The starting design was a 68-residue minibinder directed at a PadR-like family transcriptional regulator from Kineococcus radiotolerans.

Target sequence: MDGVRSGEWQRGVLATCALAVLADGETHGYAIAQRLQAAGIGAVRGGALYPVLNKLEQDGLLTSTWQEGTAGPGRKVFRLTASGRERTQQVRDGWPAFAAAVAGVLGVRLETPVTVDEGER

Starting binder: DEEEEESKKQFAKEFLEDLAKELKSSGLFSKGEIVQILYSEAKNIAEEDGLDTEDVFQLVKKIIEALL

Co-folded model of the target and the binder:
């Protein structure tokens, strides 16, 4: 069953994927990890995720704020900056060509989904 | 079911332990900041996975005692 260990692949795309998740709306770290796991990227370790988020913030692509709780601990929330949204769009625009190039080097073909039906949404 | 809930608790524990170790080893966060981040994520895990918040907070408490 478990064929491919994707930890190394995940590390290579984690920043890109985190940006894409945040482009859909601000959220917290665990939600990012869950979104990526549900998408098939693999289980995201907390220790892998936070250095990526910190680096992205250091680079000005996202920011974090601390939301106070009414009782108990607050919540750290991440969101894209304007630069982060621009970078995310650039990645989205260029990704098909990059993925095709990688597949070519690997000697494999990327399969195109037969349909993405709006009725399923 | 009981096996699914236990699996989620184990995943939560591993996520939080890994996070705590990384934050500590980075040298970029004070102990107070690490504690706040861990409880923030514990609250998030409980919400996302449908776990009892206090149960996940107890995991954090044990992690703090063991690692910080």
């Amino acid at each position: 069953m478990d064929g491919v260990r994707s930890g190394e692949w995940q590390r290579g795309v984690l920043a890109t994927c985190a940006l894409a998740v945040l482009a859909d709306g601000e959220t917290h770290g665990y939600a990012i990890a869950q979104r990526l796991q549900a998408a098939g990227i693999g289980a995201v370790r907390g220790g892998a995720l936070y250095p990526v988020l910190n680096k992205l913030e250091q680079d000005g692509l996202l920011t974090s704020t601390w939301q106070e709780g009414t009782a108990g601990p607050g919540r750290k929330v991440f969101r894209l900056t304007a630069s982060g949204r621009e970078r995310t769009q650039q990645v989205r625009d260029g990704w098909p060509a990059f993925a095709a190039a990688v597949a070519g080097v690997l000697g494999v073909r990327l399969e195109t989904p037969v349909t993405v039906d709006e009725g399923e949404r | 079911d009981e096996e699914e809930e236990e699996s989620k608790k184990q995943f939560a524990k591993e996520f939080l332990e890994d996070l705590a170790k990384e934050l500590k080893s980075s040298g970029l966060f004070s102990k107070g900041e690490i504690v706040q981040i861990l409880y923030s994520e514990a609250k998030n895990i409980a919400e996302e996975d449908g776990l009892d918040t206090e149960d996940v907070f107890q995991l954090v408490k044990k992690i703090i005692e063991a690692l910080l």

The binder's first helix lay against target Y30 and the stretch from R45 to P51. Its second helix ran across target H28, Y30, Y50, W66 and P73 to K76, and its third reached target P73 through F57. All structures and binding changes described here were computed, and none was confirmed by measurement.

## Variant 1: F11→Q, S26→D, N44→S

With these mutations adopted, the binder was predicted to bind more tightly. Binder S44 kept its hydrogen bond to target H28 but dropped the one to R75. Q11 gave up contact with target Y30, and position 26 stayed clear of the target. These contacts did not explain the gain, but all three mutations were carried forward as the reference, the best design so far.

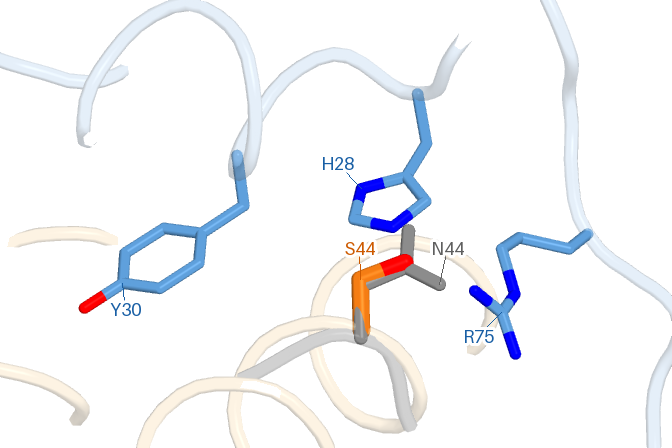
N44→S near target H28, Y30 and R75, with the old side chain gray, the new one orange and target residues blue. The close-ups each come from a single predicted structure, whose polar contacts are dashed; a bond that most other predictions lack is treated as absent in the text.

## Variant 2: F15→V, Q36→T, S44→P

The computed verdict was strongly destabilizing for binding, and no reliable pose emerged. Binder F15 had covered target Y30, R45 and G46, Q36 had rested on W66, and S44 had bonded to H28. Shorter side chains and a proline within helix 2 were all plausible causes.

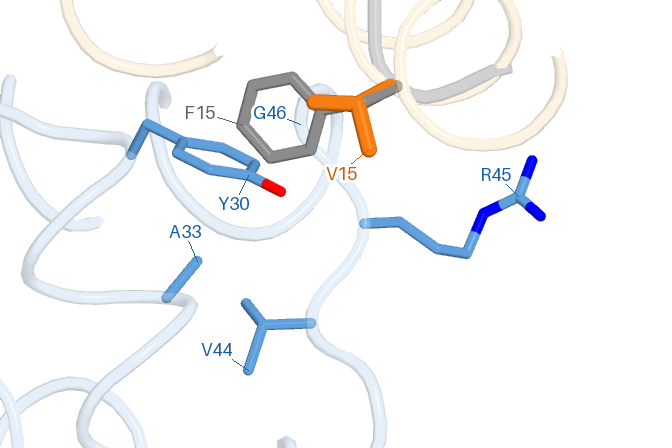
F15→V laid onto the earlier pose, near target Y30, R45 and G46.

## Variant 3: L19→K, E22→N, K43→F

Once these were introduced, the predicted interaction weakened sharply, leaving the binder's placement uncertain. Binder L19 had lain against target G46 and Y50, E22 against G47 and P51, and K43 had bonded to the P73 backbone. Burying a charge at position 19 may have been costly.

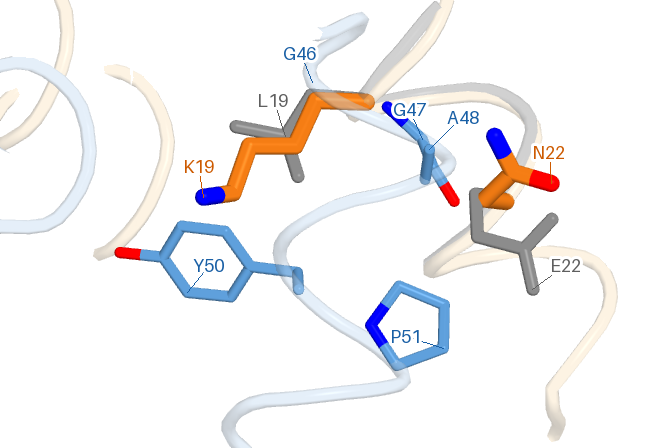
L19→K and E22→N laid onto the earlier pose, near target G46, G47, Y50 and P51.

## Variant 4: F15→L

This mutation left the modelled hold on the target much looser. Leucine only grazed target Y30, where phenylalanine had spanned Y30, R45 and G46. Binder D18 also lost its salt bridge to target R45 and its bond to the G47 backbone, both of which passed to E22. The broad ring apparently helped seat helix 1.

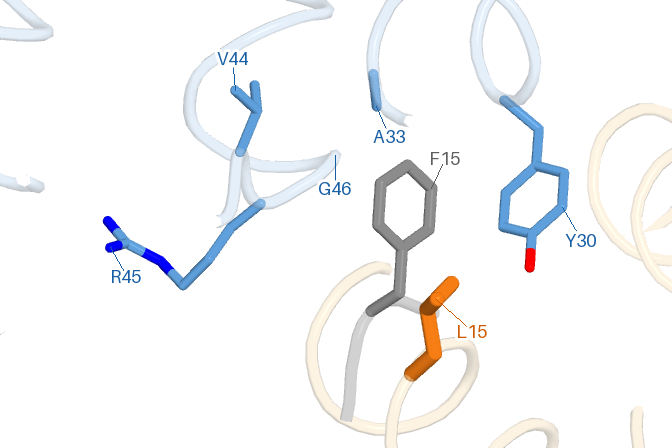
F15→L near target Y30, R45 and G46.

## Variant 5: Q36→R

Predicted binding placed this variant above the reference. Arginine stayed against target W66 and added a salt bridge to E68, while binder I37 also met W66. A long side chain with a positive tip seemed to suit an aromatic surface beside an acid. This became the reference.

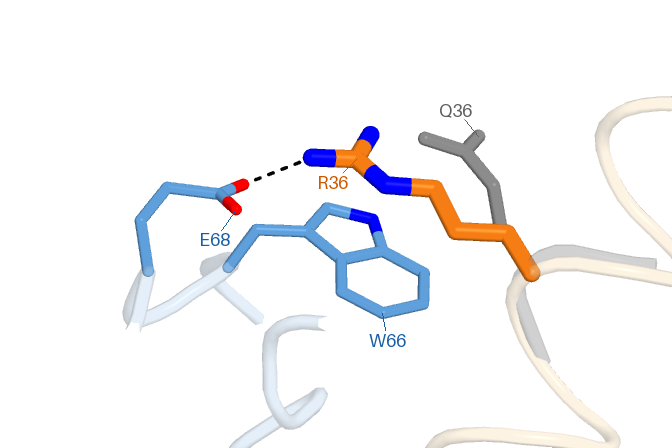
Q36→R near target W66 and E68.

## Variant 6: S44→Y

Given this mutation, binding was expected to be greatly diminished. Tyrosine pressed against target H28 and R75 but lacked serine's hydrogen bond to H28. The added bulk evidently did not make up for that bond.

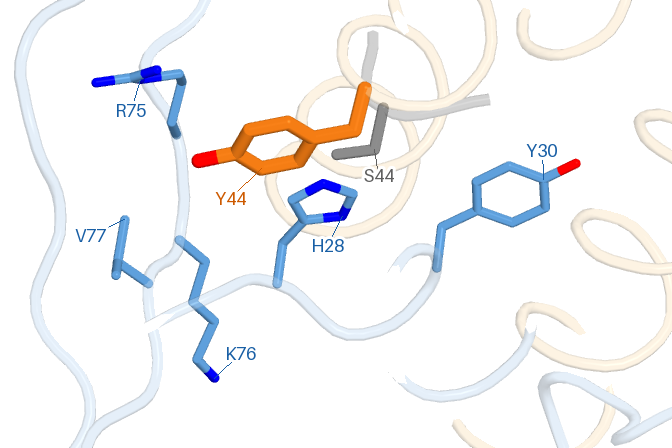
S44→Y near target H28, Y30 and R75.

## Variant 7: L28→K, I37→E, F57→Y

With these adopted, the binder was predicted to bind more loosely. Binder E37 kept target W66 and formed a salt bridge with K76, but both it and L23 lost contact with target Y50. Binder position 28 stayed off the target, and Y57 still met P73. Reduced nonpolar cover of Y50 was a likely cost.

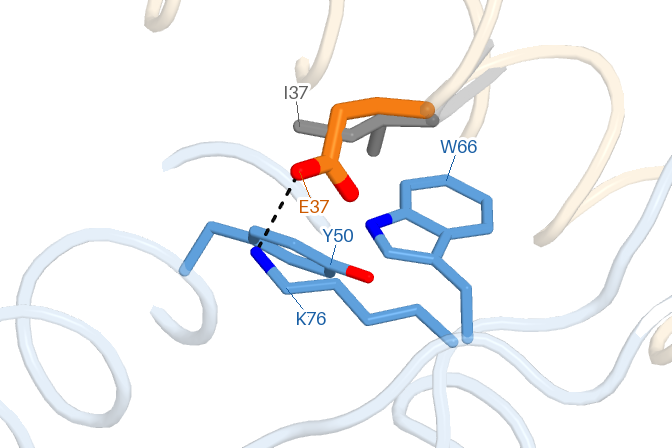
I37→E near target Y50, W66 and K76.

## Variant 8: L23→I, R36→W, D49→M

The predicted verdict was severely destabilizing for binding. Binder W36 stayed on target W66 without the bridge to E68, I23 scarcely reached Y50, and M49 lost aspartate's hydrogen bond to Y30. With three contacts eroded together, no single mutation could be blamed.

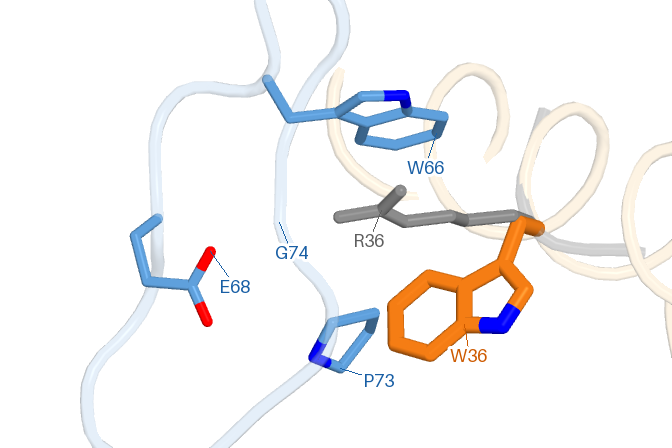
R36→W near target W66 and E68.

## Variant 9: I37→A, E41→L, K43→W

Once these were introduced, the modelled interaction weakened greatly. Binder A37 no longer reached target Y50 or W66, and L41 lost glutamate's hydrogen bonds to Y50 and the backbone of G29 and Y30. W43 spread along the target loop from G69 to R75, but that new surface apparently could not offset the central losses.

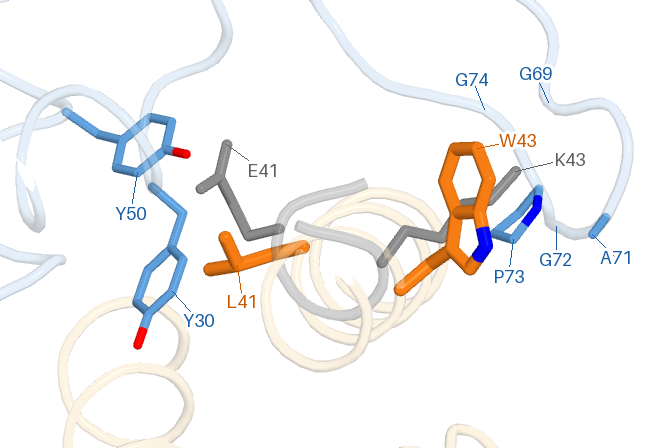
K43→W and E41→L near target Y30, Y50 and the loop from G69 to G74.

## Variant 10: S44→D

The predicted hold on the target became far looser. Aspartate gained a salt bridge to target R75 but lost the hydrogen bond to H28. That bond may have mattered more, or a charge may have been hard to accommodate here.

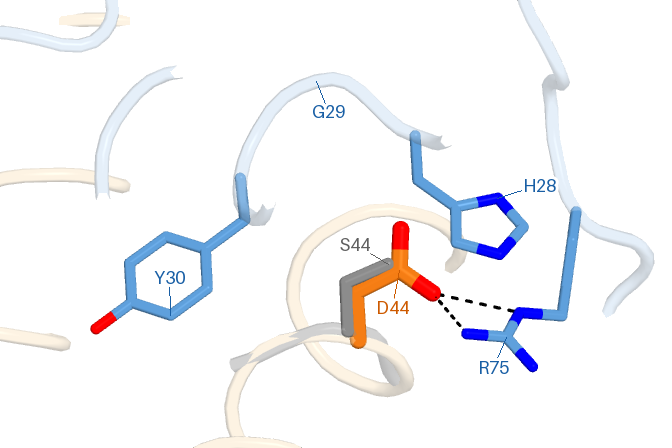
S44→D near target H28 and R75.

## Variant 11: L28→N, E41→L, D49→G

Computed binding put this variant far below the reference. Binder L41 touched target Y50 but made none of glutamate's hydrogen bonds, G49 left Y30 entirely, and N28 made no lasting contact. Removing both polar anchors at target Y30 probably contributed.

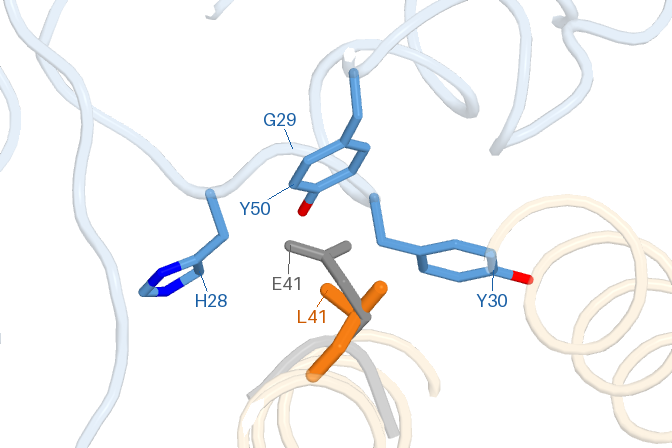
E41→L near target G29, Y30 and Y50.

## Variant 12: F15→M, S44→A, I45→M

Given these mutations, much diminished binding was expected. Binder M15 kept target Y30 and G46 but missed R45, and A44 had no hydroxyl to offer H28. Binder M45 still met Y30. The first two losses echoed earlier single mutations at those positions.

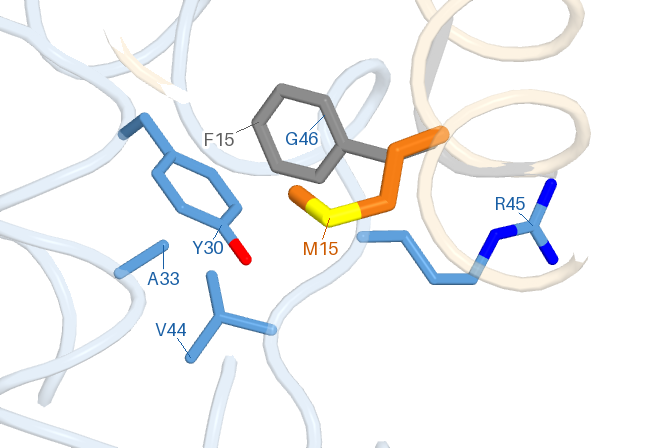
F15→M near target Y30, R45 and G46.

## Variant 13: Y39→W, E41→M, K43→L

With these adopted, the binder was predicted to bind far more loosely. Binder W39 kept target P73, but L43 lost the bond to its backbone. M41 merely touched target Y30, and binder S44 lost its bond to H28. The stripped hydrogen bonds along helix 2 were a plausible cause.

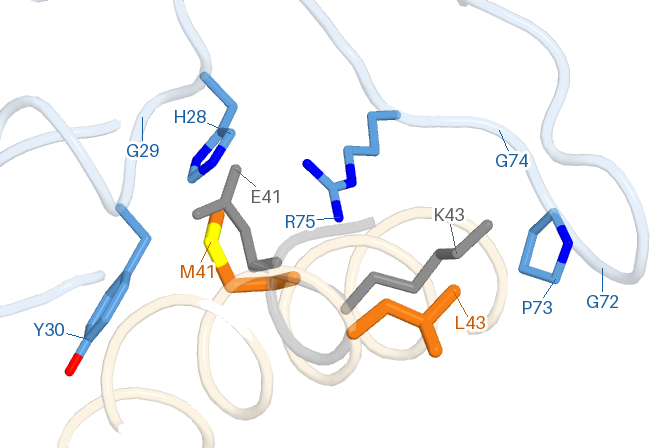
E41→M and K43→L near target G29, Y30, P73 and R75.

## Variant 14: D18→N, L19→V, F57→I

The modelled verdict was strongly destabilizing for binding. Neutral binder N18 touched target G46 but lost the salt bridge to R45 and the bond to the G47 backbone. V19 retained leucine's partners, while I57 fell away from target P73. Either the lost charge or the lost ring could have mattered.

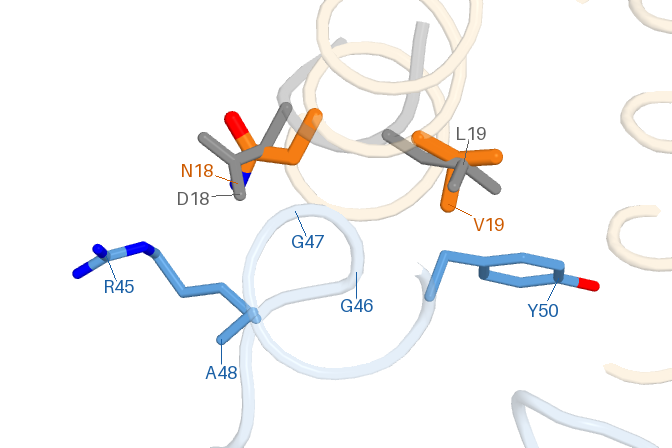
D18→N and L19→V near target R45, G46, G47 and Y50.

## Variant 15: L19→I, E48→I, V60→A

Once these were introduced, the predicted interaction strengthened. Binder I48 lay against target H28, Y30 and A31, where glutamate had touched only the last two. I19 kept target G46 and Y50, and position 60 remained off the interface. A nonpolar side chain beside the H28 and Y30 rings may have helped, though no variant isolated it. All three entered the new reference.

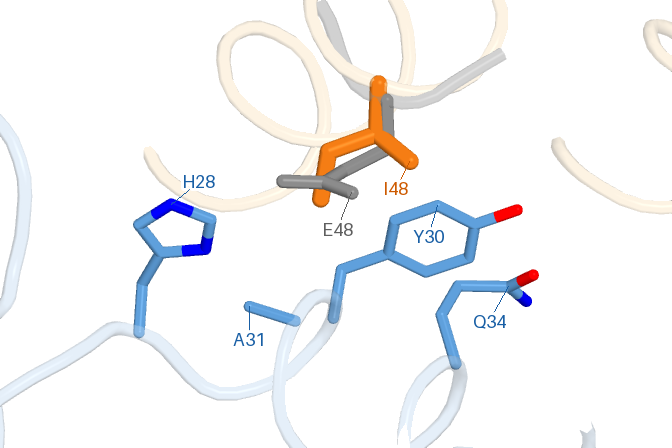
E48→I near target H28, Y30 and A31.

## Variant 16: D18→W, F29→V, I45→L

The computed hold was much looser, with no dependable binding geometry. Binder D18 had paired with target R45, F29 had rested on N54, and I45 on Y30. Tryptophan could not preserve the salt bridge, but its share of the loss was unresolved.

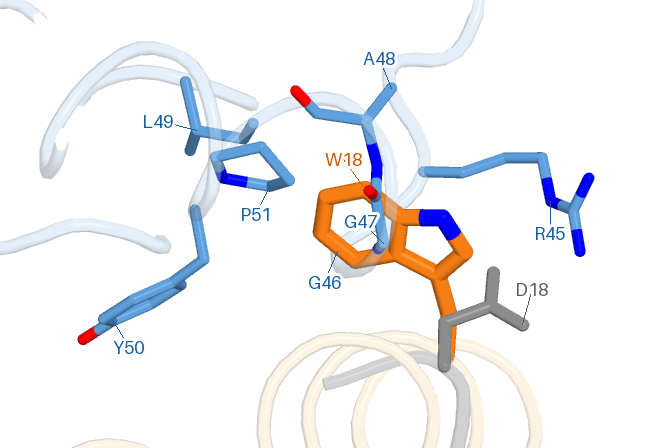
D18→W laid onto the earlier pose, near target R45, G46 and G47.

## Variant 17: F57→Y

Predicted binding placed this variant about level with the reference, which was retained. Either ring lay against target P73, so the hydroxyl seemed to add little. This suggested that the loss in variant 7 came from its other mutations.

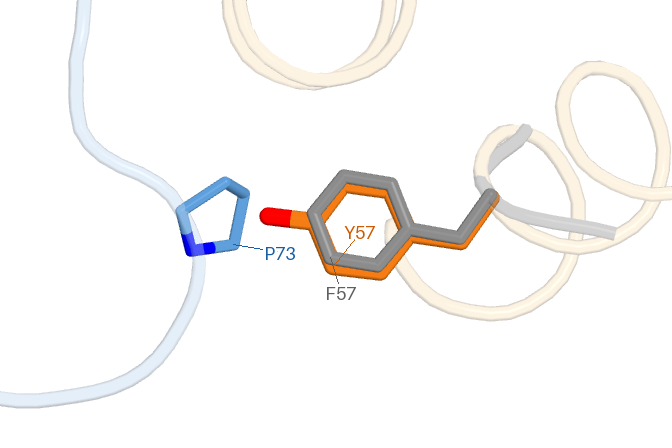
F57→Y near target P73.

## Variant 18: S44→L

Given this mutation, sharply diminished binding was expected. Leucine touched target H28 and Y30 but, like tyrosine, aspartate and alanine, made no hydrogen bond to H28. Only serine and the original asparagine had shown that bond, suggesting a need for a small, neutral, polar residue.

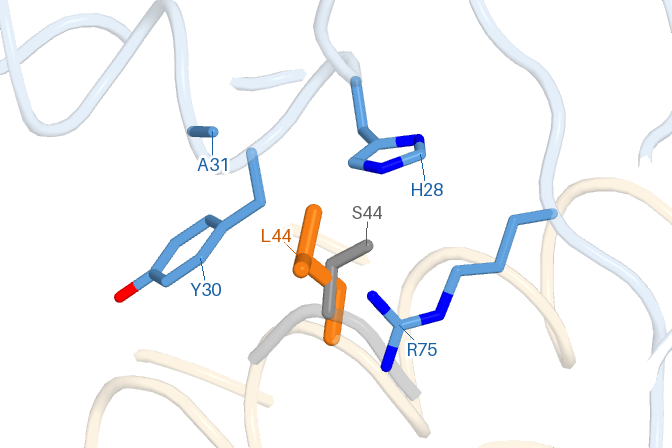
S44→L near target H28 and Y30.

## Variant 19: I19→K

With this adopted, the binder was predicted to bind far more loosely, and it could not be placed with confidence. Binder I19 had covered target G46 and Y50, a surface offering lysine no countercharge. This mutation alone might therefore have accounted for variant 3.

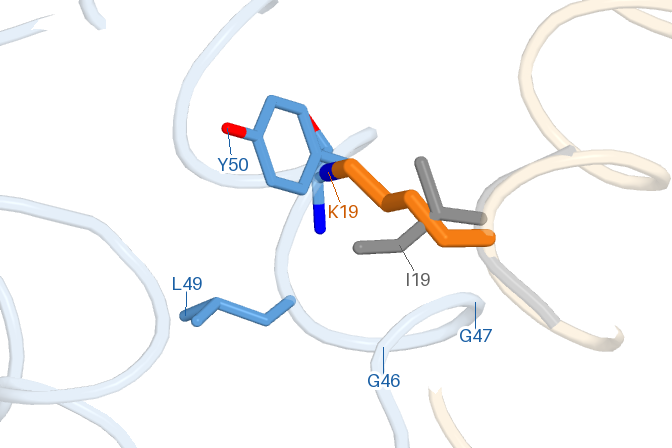
I19→K laid onto the earlier pose, near target G46 and Y50.

## The final design

Variant 15 was the best overall, with a confidently modelled interface and far better predicted binding than the start. It carried F11→Q, L19→I, S26→D, Q36→R, N44→S, E48→I and V60→A.

Final binder: DEEEEESKKQQAKEFLEDIAKELKSDGLFSKGEIVRILYSEAKSIAEIDGLDTEDVFQLAKKIIEALL

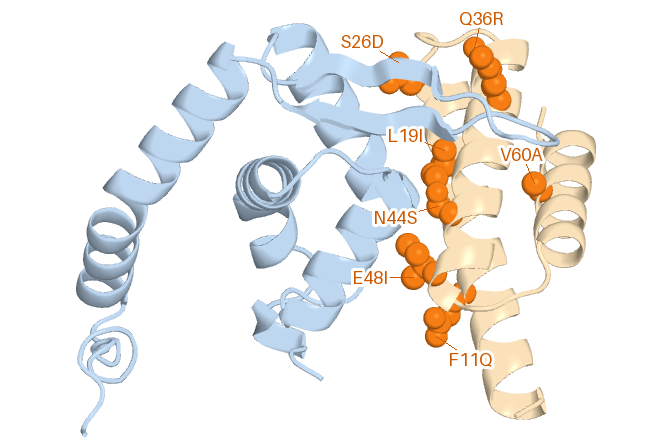
The final complex, with the target pale blue, the binder pale orange and side chains that differ from the start as orange spheres.

## What the target wants

The predictions favored nonpolar cover for target Y30 and Y50: phenylalanine at binder position 15, and aliphatic side chains at 19, 23, 37, 45 and 48. At binder 57, either phenylalanine or tyrosine suited target P73.

They also favored specific polar partners: binder S44 for target H28, E41 for Y50 and the backbone of G29 and Y30, D49 for Y30, and D18 for R45. Arginine was preferred at binder 36 beside target W66, although its bridge to E68 did not appear in the final model. Support was firmest at binder positions 15, 19, 36 and 44, which were tested singly.

The predictions disfavored lysine at binder 19, loss of the ring at 15, and bulky or acidic residues at 44. Every variant that replaced binder E41 with a nonpolar residue also fared far worse, though always alongside other mutations. Extra surface or a new salt bridge was generally not predicted to repay the loss of a central contact.